Mutating a nanobody against glutaredoxin

The target is glutaredoxin from Gammaproteobacteria: MAKIEIYTKHYCPHCKAAKHTLKRLGLTYREIEVSDNPTRLNEMKNRSQRRTVPQIFVGDHHVGGNDDLVASIRSGNFEQILERQGITHNAK

The starting nanobody, numbered sequentially along its chain: QLQLVESGGGLVQAGGSMRLSCAASGTSIIVRAGWHRQAPGKQRELVAKILFAIPSYDDSVKGRFTISRDNTKNTVYLQMNSLKVEDTAVYYCAAIGIFDIDETYWGQGTQVTVSS

The two are predicted to dock like this:
Amino acid sequence: MAKIEIYTKHYCPHCKAAKHTLKRLGLTYREIEVSDNPTRLNEMKNRSQRRTVPQIFVGDHHVGGNDDLVASIRSGNFEQILERQGITHNAK
Amino acid sequence: QLQLVESGGGLVQAGGSMRLSCAASGTSIIVRAGWHRQAPGKQRELVAKILFAIPSYDDSVKGRFTISRDNTKNTVYLQMNSLKVEDTAVYYCAAIGIFDIDETYWGQGTQVTVSS
Repeated sequence: MAKIEIYTKHYCPHCKAAKHTLKRLGLTYREIEVSDNPTRLNEMKNRSQRRTVPQIFVGDHHVGGNDDLVASIRSGNFEQILERQGITHNAK
Repeated sequence: QLQLVESGGGLVQAGGSMRLSCAASGTSIIVRAGWHRQAPGKQRELVAKILFAIPSYDDSVKGRFTISRDNTKNTVYLQMNSLKVEDTAVYYCAAIGIFDIDETYWGQGTQVTVSS
């Protein structure tokens, strides 16, 4: 199940890095592309209280951008977030 | 970076049990690990994987195999019960470390042979 969501734009190196990390960990995610999509951009801004991409969510929990994702993995907080949200990971 | 050493393989009769170990050494801690197997003439296939402490299994081994980890020893285990002849393969450990997410590390493999 794709409880992980990432808001992205075109030509976004940090978005590519965040997606790469999620894929390397075997996690599925839904990409919400906000380039030329004011509705989705406003959705991102309202949910995250941030104006920039990427923005990563696990369920309703706001992880943040790419640097926040990396920091949460390294601290062990990301594991706790996945457990609290009941995330399972599938083969591949 | 990680160096992986598998152990625990060998010969076992069908219905038996065996425990494989994958000890990691180096400057990183396992974040994601898995056991793959390759029988002669077949493609390598994923058997079980673990992300942090969350396991996942191929359907062919579910209920019979258990993957686990010991964070204090940076070691991943595969407990194999109710072994079948079709489980015969070289078993490989693969892992991703917390400080080098871009790198996949592999062990050299350990032979598991299940005789009828």

Every structure and binding effect here is inferred by computation, not observed.

Design 1. Q: Binder Ser56, in CDR2, only grazes target His89 and Ala91. What happens to binding when we mutate Ser56 to Ala? A: It likely stays put. Alanine rests against target His89, but this brings no clear advantage, and the parent sequence is unchanged.

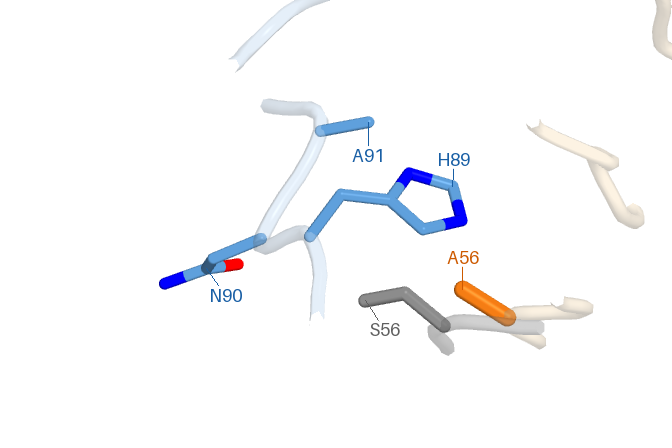
Ser56 to Ala near target His89, Asn90 and Ala91, with the old side chain gray, the new one orange and target residues blue. Dashes in these pictures mark polar contacts in a single prediction; the discussion ignores those that don't recur across predictions.

Design 2. Q: The backbone of binder Ala53, in CDR2, hydrogen-bonds to target Glu79. Would Ala53 to Arg be a step forward or backward? A: More like standing still, by prediction. Arginine forms salt bridges with target Glu79 and Glu83, but the backbone bond goes, and the cost of desolvating the charges may cancel any gain. Alanine stays.

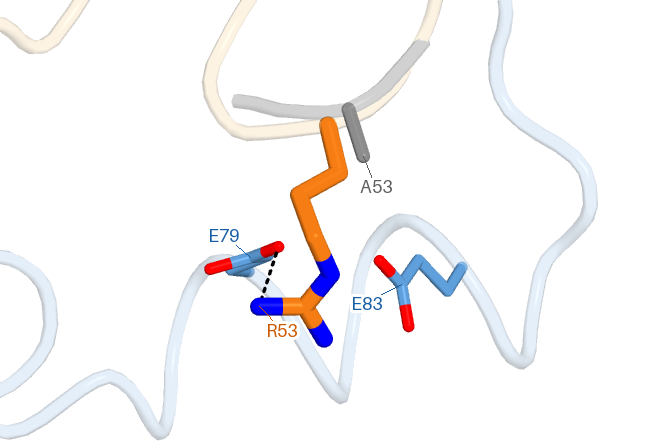
Ala53 to Arg beside target Glu79 and Glu83.

Design 3. Q: Binder Lys49, in CDR2, lies against target His89 and Ala91 and hydrogen-bonds to the Asn90 backbone. Should we welcome Lys49 to Ser or worry about it? A: Welcome it: predicted binding improves greatly, and this becomes the parent sequence. Serine keeps both packing contacts and hydrogen-bonds to target His89, while binder Arg32 takes over the bond to Asn90. Binder Ile54 loses hold of target His89, yet the shorter side chain may let this target loop settle more comfortably.

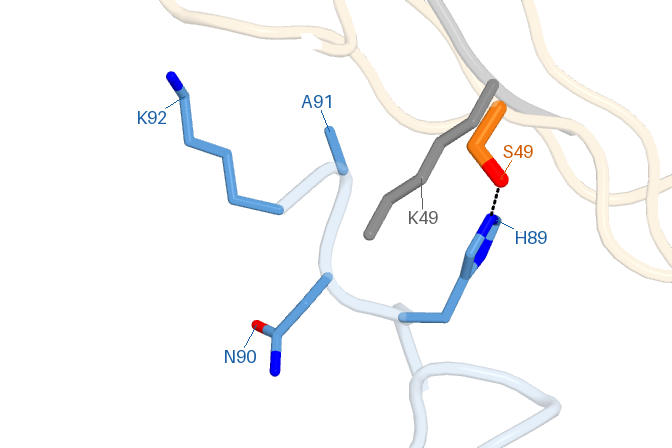
Lys49 to Ser with target His89 through Lys92.

Design 4. Q: Binder Pro55, in CDR2, hardly reaches target His89. Is the interaction likely to be reinforced by Pro55 to Ser? A: No, likely undermined, so proline stays. Serine makes the same marginal contact, leaving the loss unexplained at the interface. Perhaps proline's ring helps hold the loop in shape.

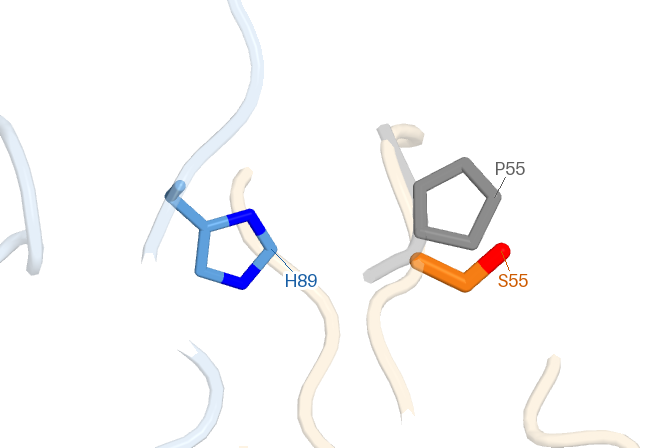
Pro55 to Ser near target His89.

Design 5. Q: In CDR2, binder Leu51 touches target Leu25, Leu27 and His89, while binder Phe52 touches target Ile73, Phe78, Glu79 and Leu82. How would you characterise Leu51 to Phe together with Phe52 to Tyr? A: Unfavourable: modelled binding suffers, and neither is kept. Phe51 trades target His89 for Phe78 and Leu82, which Tyr52 abandons while hydrogen-bonding to the target's Ile73 backbone. The bonds to target His89 and Asn90 also disappear. The larger pair may crowd this patch, though their effects cannot be separated.

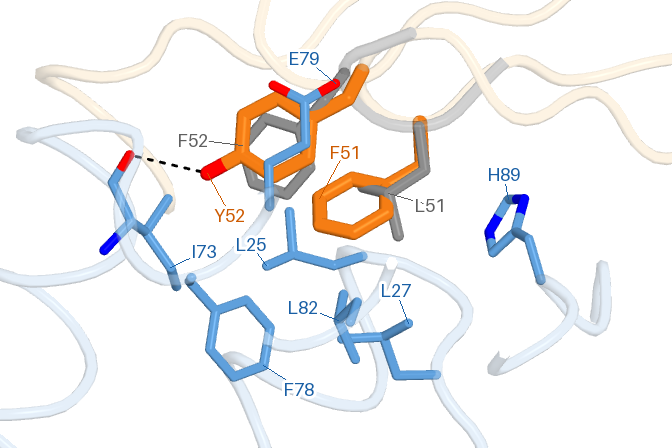
Leu51 to Phe and Phe52 to Tyr among target Leu25, Leu27, Ile73, Phe78 and Leu82.

Design 6. Q: Binder Arg32, in CDR1, touches target Leu25 and hydrogen-bonds to the backbones of Arg24 and Asn90. Binder Asp58, in CDR2, skims target Ala91 and Lys92. Your verdict on Arg32 to Ser with Asp58 to Trp: tighter, looser or the same? A: Much looser, by prediction, and both are dropped. Neither new residue keeps a lasting contact with the target. Losing arginine's reach is a plausible cause, but the tryptophan may contribute.

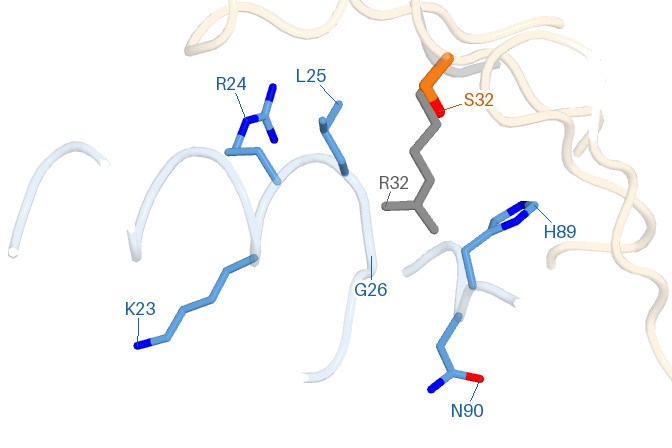
Arg32 to Ser near target Arg24, Leu25 and Asn90.

Design 7. Q: In CDR3, binder Phe99 leans on target Arg74, and binder Ile101 makes a backbone hydrogen bond to target Arg24. What happens to binding with Phe99 to Trp and Ile101 to Leu? A: It likely goes up sharply, and both join the parent sequence. Those contacts persist, and Leu101 also reaches target Val70 and Ile73. Among other shifts, binder Val31 meets target Ile73, and binder Ser56 and Ile98 gain hydrogen bonds while Asp102 loses one. Better coverage of the helix's nonpolar face may explain the gain, but neither mutation can be credited alone.

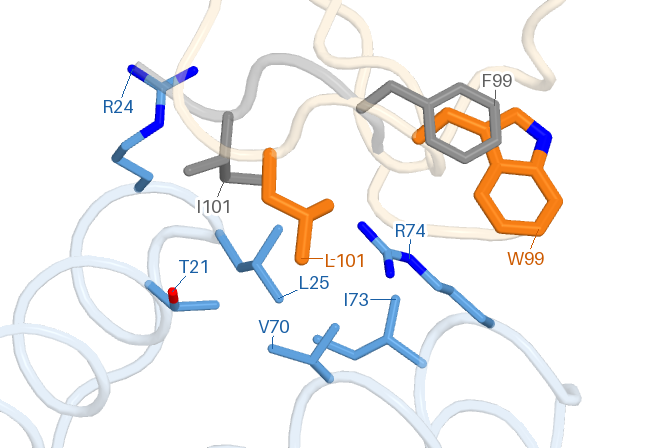
Phe99 to Trp and Ile101 to Leu with target Arg24, Val70, Ile73 and Arg74.

Design 8. Q: Binder Arg32 still spans target Arg24, Leu25 and Asn90. Binder Ile98, in CDR3, touches target Ile73 and Arg74, with a backbone bond to the latter. Which way would Arg32 to Gln plus Ile98 to Tyr take us? A: A long step backward in computed binding, so the parent sequence stands. Gln32 touches target Leu25 and bonds to its backbone instead of arginine's two partners. Tyr98 keeps the packing but loses the backbone bond. Either mutation could be responsible.

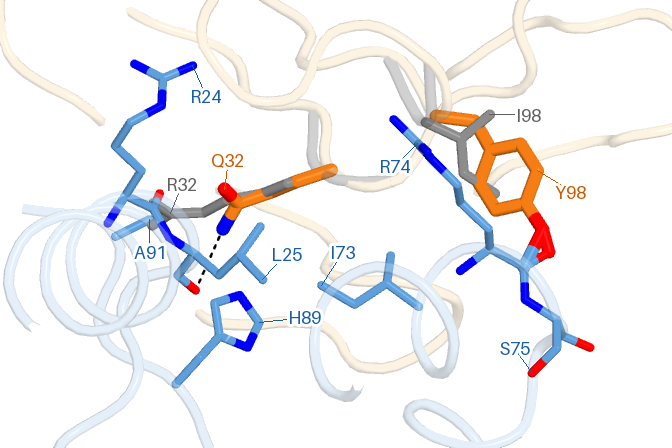
Arg32 to Gln and Ile98 to Tyr near target Arg24, Leu25, Ile73 and Arg74.

Design 9. Q: Binder Ile96, in CDR3, sits against target Arg24. Should we welcome Ile96 to Glu or worry about it? A: Worry: binding is predicted to worsen greatly, and isoleucine stays. A salt bridge might seem available, but the complex can no longer be modelled reliably. The site may need nonpolar packing more than a complementary charge.

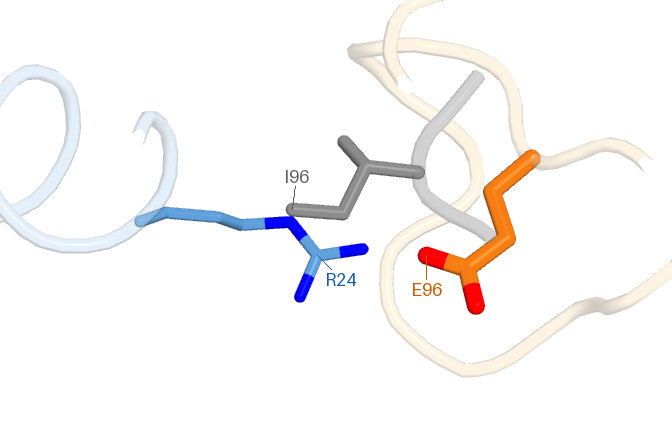
Ile96 to Glu with target Arg24.

Design 10. Q: Binder Thr104, in CDR3, hydrogen-bonds to target Arg24. Is the interaction likely to be reinforced by Thr104 to Trp? A: No, likely undermined, and threonine remains. Tryptophan only brushes target Arg24, suggesting that its bulk cannot replace a small, well-placed polar group.

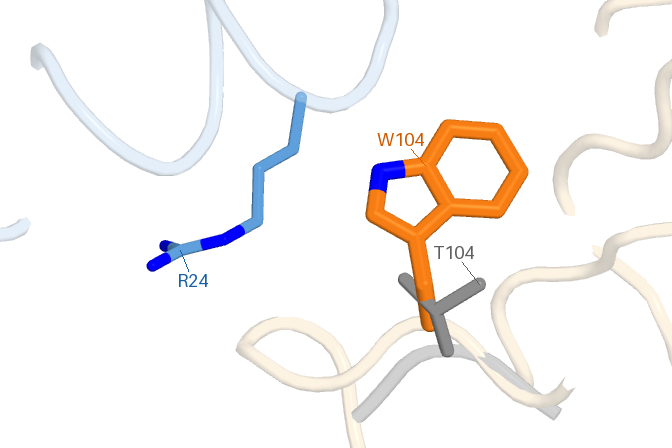
Thr104 to Trp beside target Arg24.

Design 11. Q: Binder Phe52 now nestles against target Phe78, Glu79 and Leu82. How would you characterise Phe52 to Leu? A: Strongly unfavourable in the prediction, so it is set aside. Of those target residues, leucine reaches only Glu79, and several contacts elsewhere rearrange. Being hydrophobic is apparently not enough without the ring's size and shape.

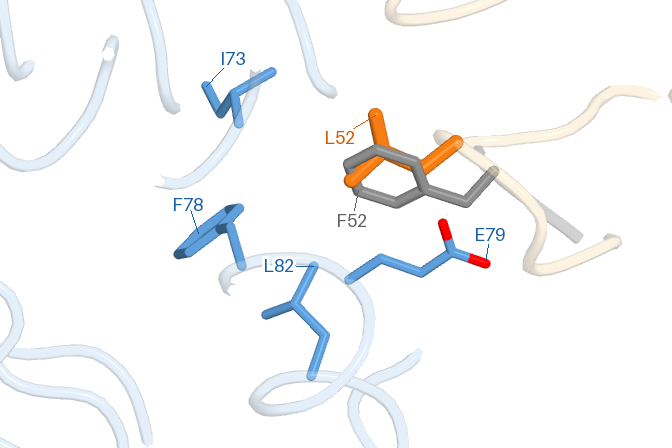
Phe52 to Leu among target Ile73, Phe78, Glu79 and Leu82.

Design 12. Q: Binder Ser56 now touches target His89 and hydrogen-bonds to the backbones of His89 and Ala91. Your verdict on Ser56 to Ala in this setting: tighter, looser or the same? A: Tighter, by prediction, and it enters the parent sequence. Alanine keeps only the packing against target His89, so the contacts do not explain the gain. The same mutation is neutral in design 1, suggesting that its value depends on the mutations adopted since.

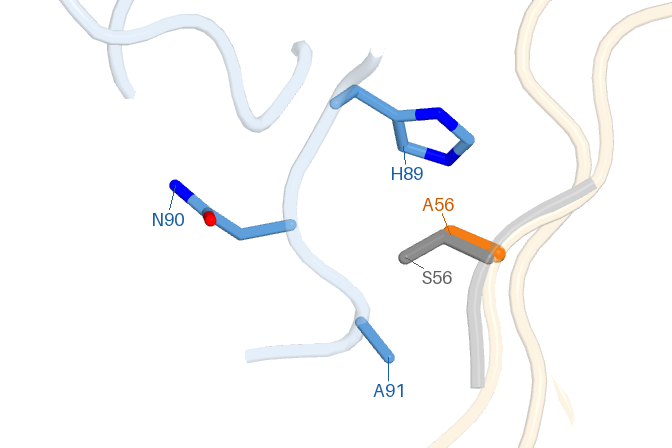
Ser56 to Ala beside target His89, Asn90 and Ala91.

Design 13. Q: Binder Phe52 still meets target Phe78, Glu79 and Leu82. What happens to binding with Phe52 to Met? A: It likely falls steeply, and phenylalanine stays. Methionine holds only target Glu79, and a regained backbone bond from binder Ala53 to that residue does not compensate. A flexible chain seems a poor substitute for a flat ring.

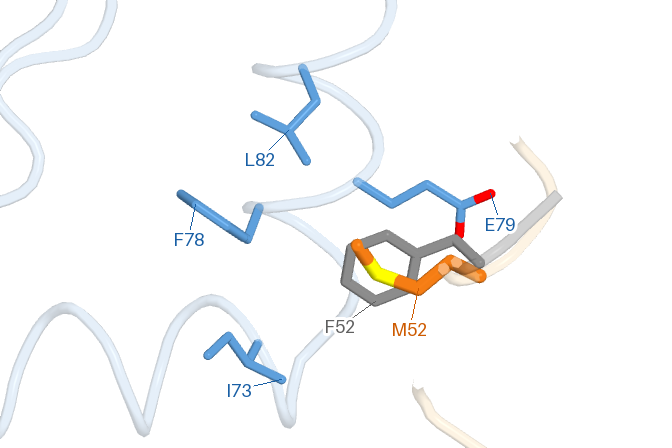
Phe52 to Met among target Ile73, Phe78, Glu79 and Leu82.

Design 14. Q: Binder Val31, in CDR1, touches target Ile73, and binder Ile96 touches target Arg24. Would Val31 to Leu with Ile96 to Arg be a step forward or backward? A: Far backward for predicted binding, and neither is kept. No trustworthy binding arrangement emerges. As with glutamate, a charge at binder position 96 may disrupt packing, although Leu31 could share the blame.

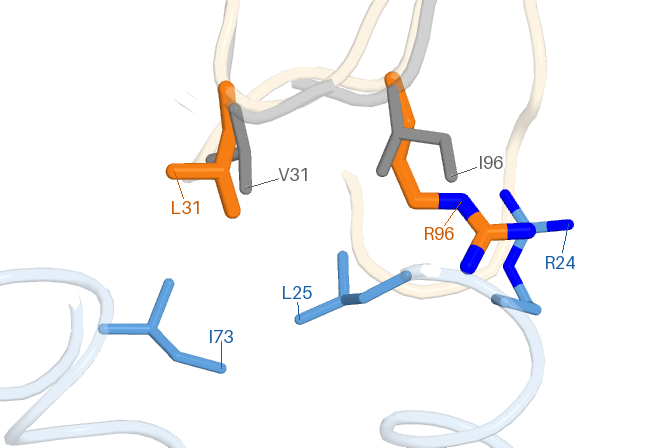
Val31 to Leu and Ile96 to Arg, laid onto the parent sequence's pose, near target Arg24, Leu25 and Ile73.

Design 15. Q: Binder Leu51 contacts target Leu25, Leu27 and His89, while binder Ala53 scarcely meets target Glu79 and Glu83. Should we welcome Leu51 to Val with Ala53 to Asn, or worry? A: Worry: binding is expected to weaken greatly, so both are discarded. Asn53 hydrogen-bonds to target Glu79, but Val51 falls short of target Leu27. The lost packing may outweigh the new bond, though neither mutation is tested alone.

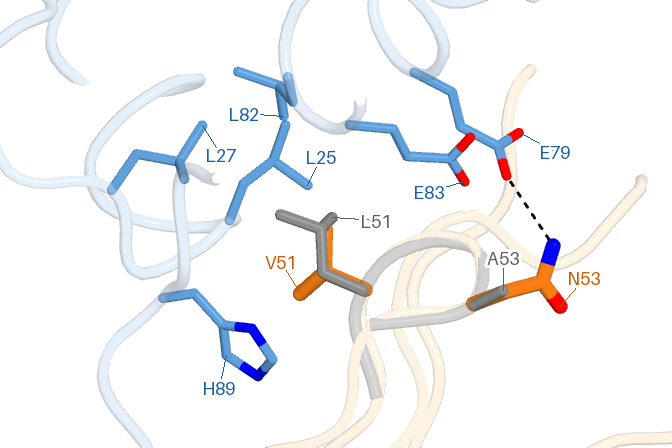
Leu51 to Val and Ala53 to Asn with target Leu25, Leu27, Glu79, Glu83 and His89.

Design 16. Q: Binder Phe52 lies against target Phe78, Glu79 and Leu82. Is the interaction likely to be reinforced by Phe52 to Ile? A: No, likely undermined severely, and the parent sequence is retained. Like leucine and methionine, isoleucine keeps target Glu79 but misses Phe78 and Leu82, which suggests those hydrophobic contacts are the valuable ones.

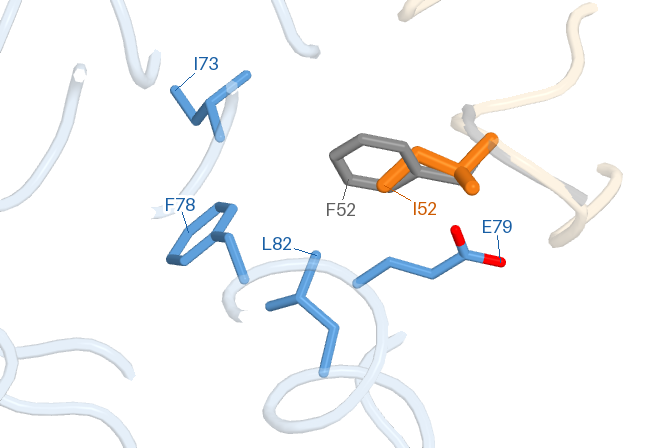
Phe52 to Ile among target Ile73, Phe78, Glu79 and Leu82.

Design 17. Q: Binder Arg32 touches target Leu25 and bonds to the Arg24 and Asn90 backbones. How would you characterise Arg32 to Trp? A: Neutral: computed binding is about the same, and arginine stays. Tryptophan loses both hydrogen bonds but keeps target Leu25, while binder Ala56 gains contact with target Asn90. A large packing surface can apparently stand in for arginine's charge and bonds.

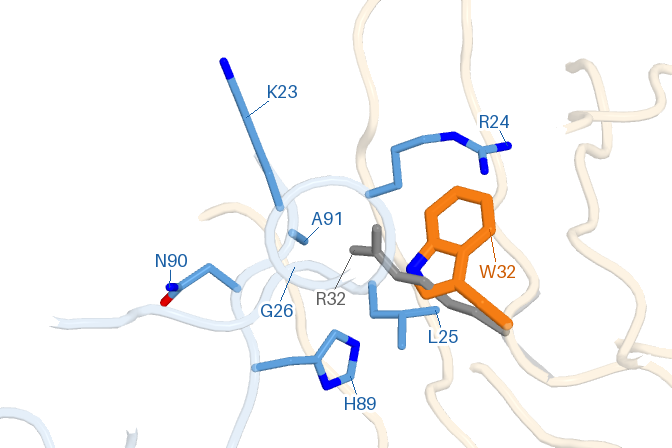
Arg32 to Trp near target Arg24, Leu25 and Asn90.

The best overall is design 12, which carries Lys49 to Ser, Ser56 to Ala, Phe99 to Trp and Ile101 to Leu. It is predicted to bind far better than the starting nanobody, with a confidently modelled interface.

Its sequence is: QLQLVESGGGLVQAGGSMRLSCAASGTSIIVRAGWHRQAPGKQRELVASILFAIPAYDDSVKGRFTISRDNTKNTVYLQMNSLKVEDTAVYYCAAIGIWDLDETYWGQGTQVTVSS

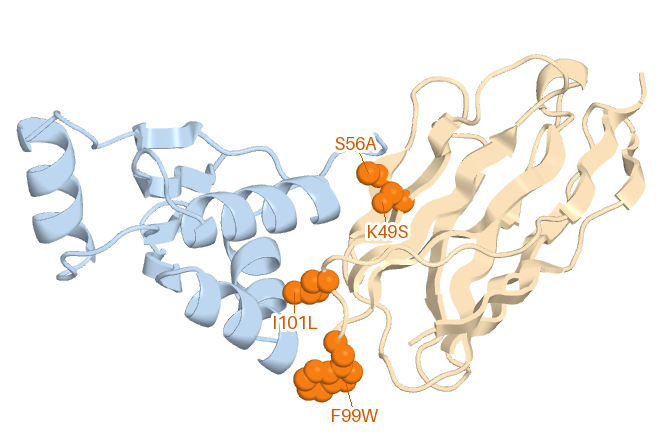
The final complex, with the target pale blue, the binder pale orange and side chains that differ from the start as orange spheres.

So what does this target want from a binder? The predictions favour closely fitted hydrophobic side chains on its helices. Binder Phe52 is the clearest case, covering target Phe78 and Leu82 as leucine, methionine and isoleucine do not. On evidence from paired mutations, they also favour binder Leu51 against target Leu25 and Leu27, and binder Trp99 with Leu101 over target Val70, Ile73 and Arg74.

Beside the target's His89 loop, the predictions favour small binder residues: serine at 49 and, with the other adopted mutations present, alanine at 56, next to a retained Pro55. Around target Arg24 and Leu25, they favour the binder's nonpolar Ile96, hydrogen-bonding Thr104 and a large residue at 32, either arginine or tryptophan.

They argue against a charge at binder position 96, tryptophan at 104 and removing the ring at 52. An added salt bridge or hydrogen bond is no guarantee of better predicted binding, especially when hydrophobic packing is lost along the way.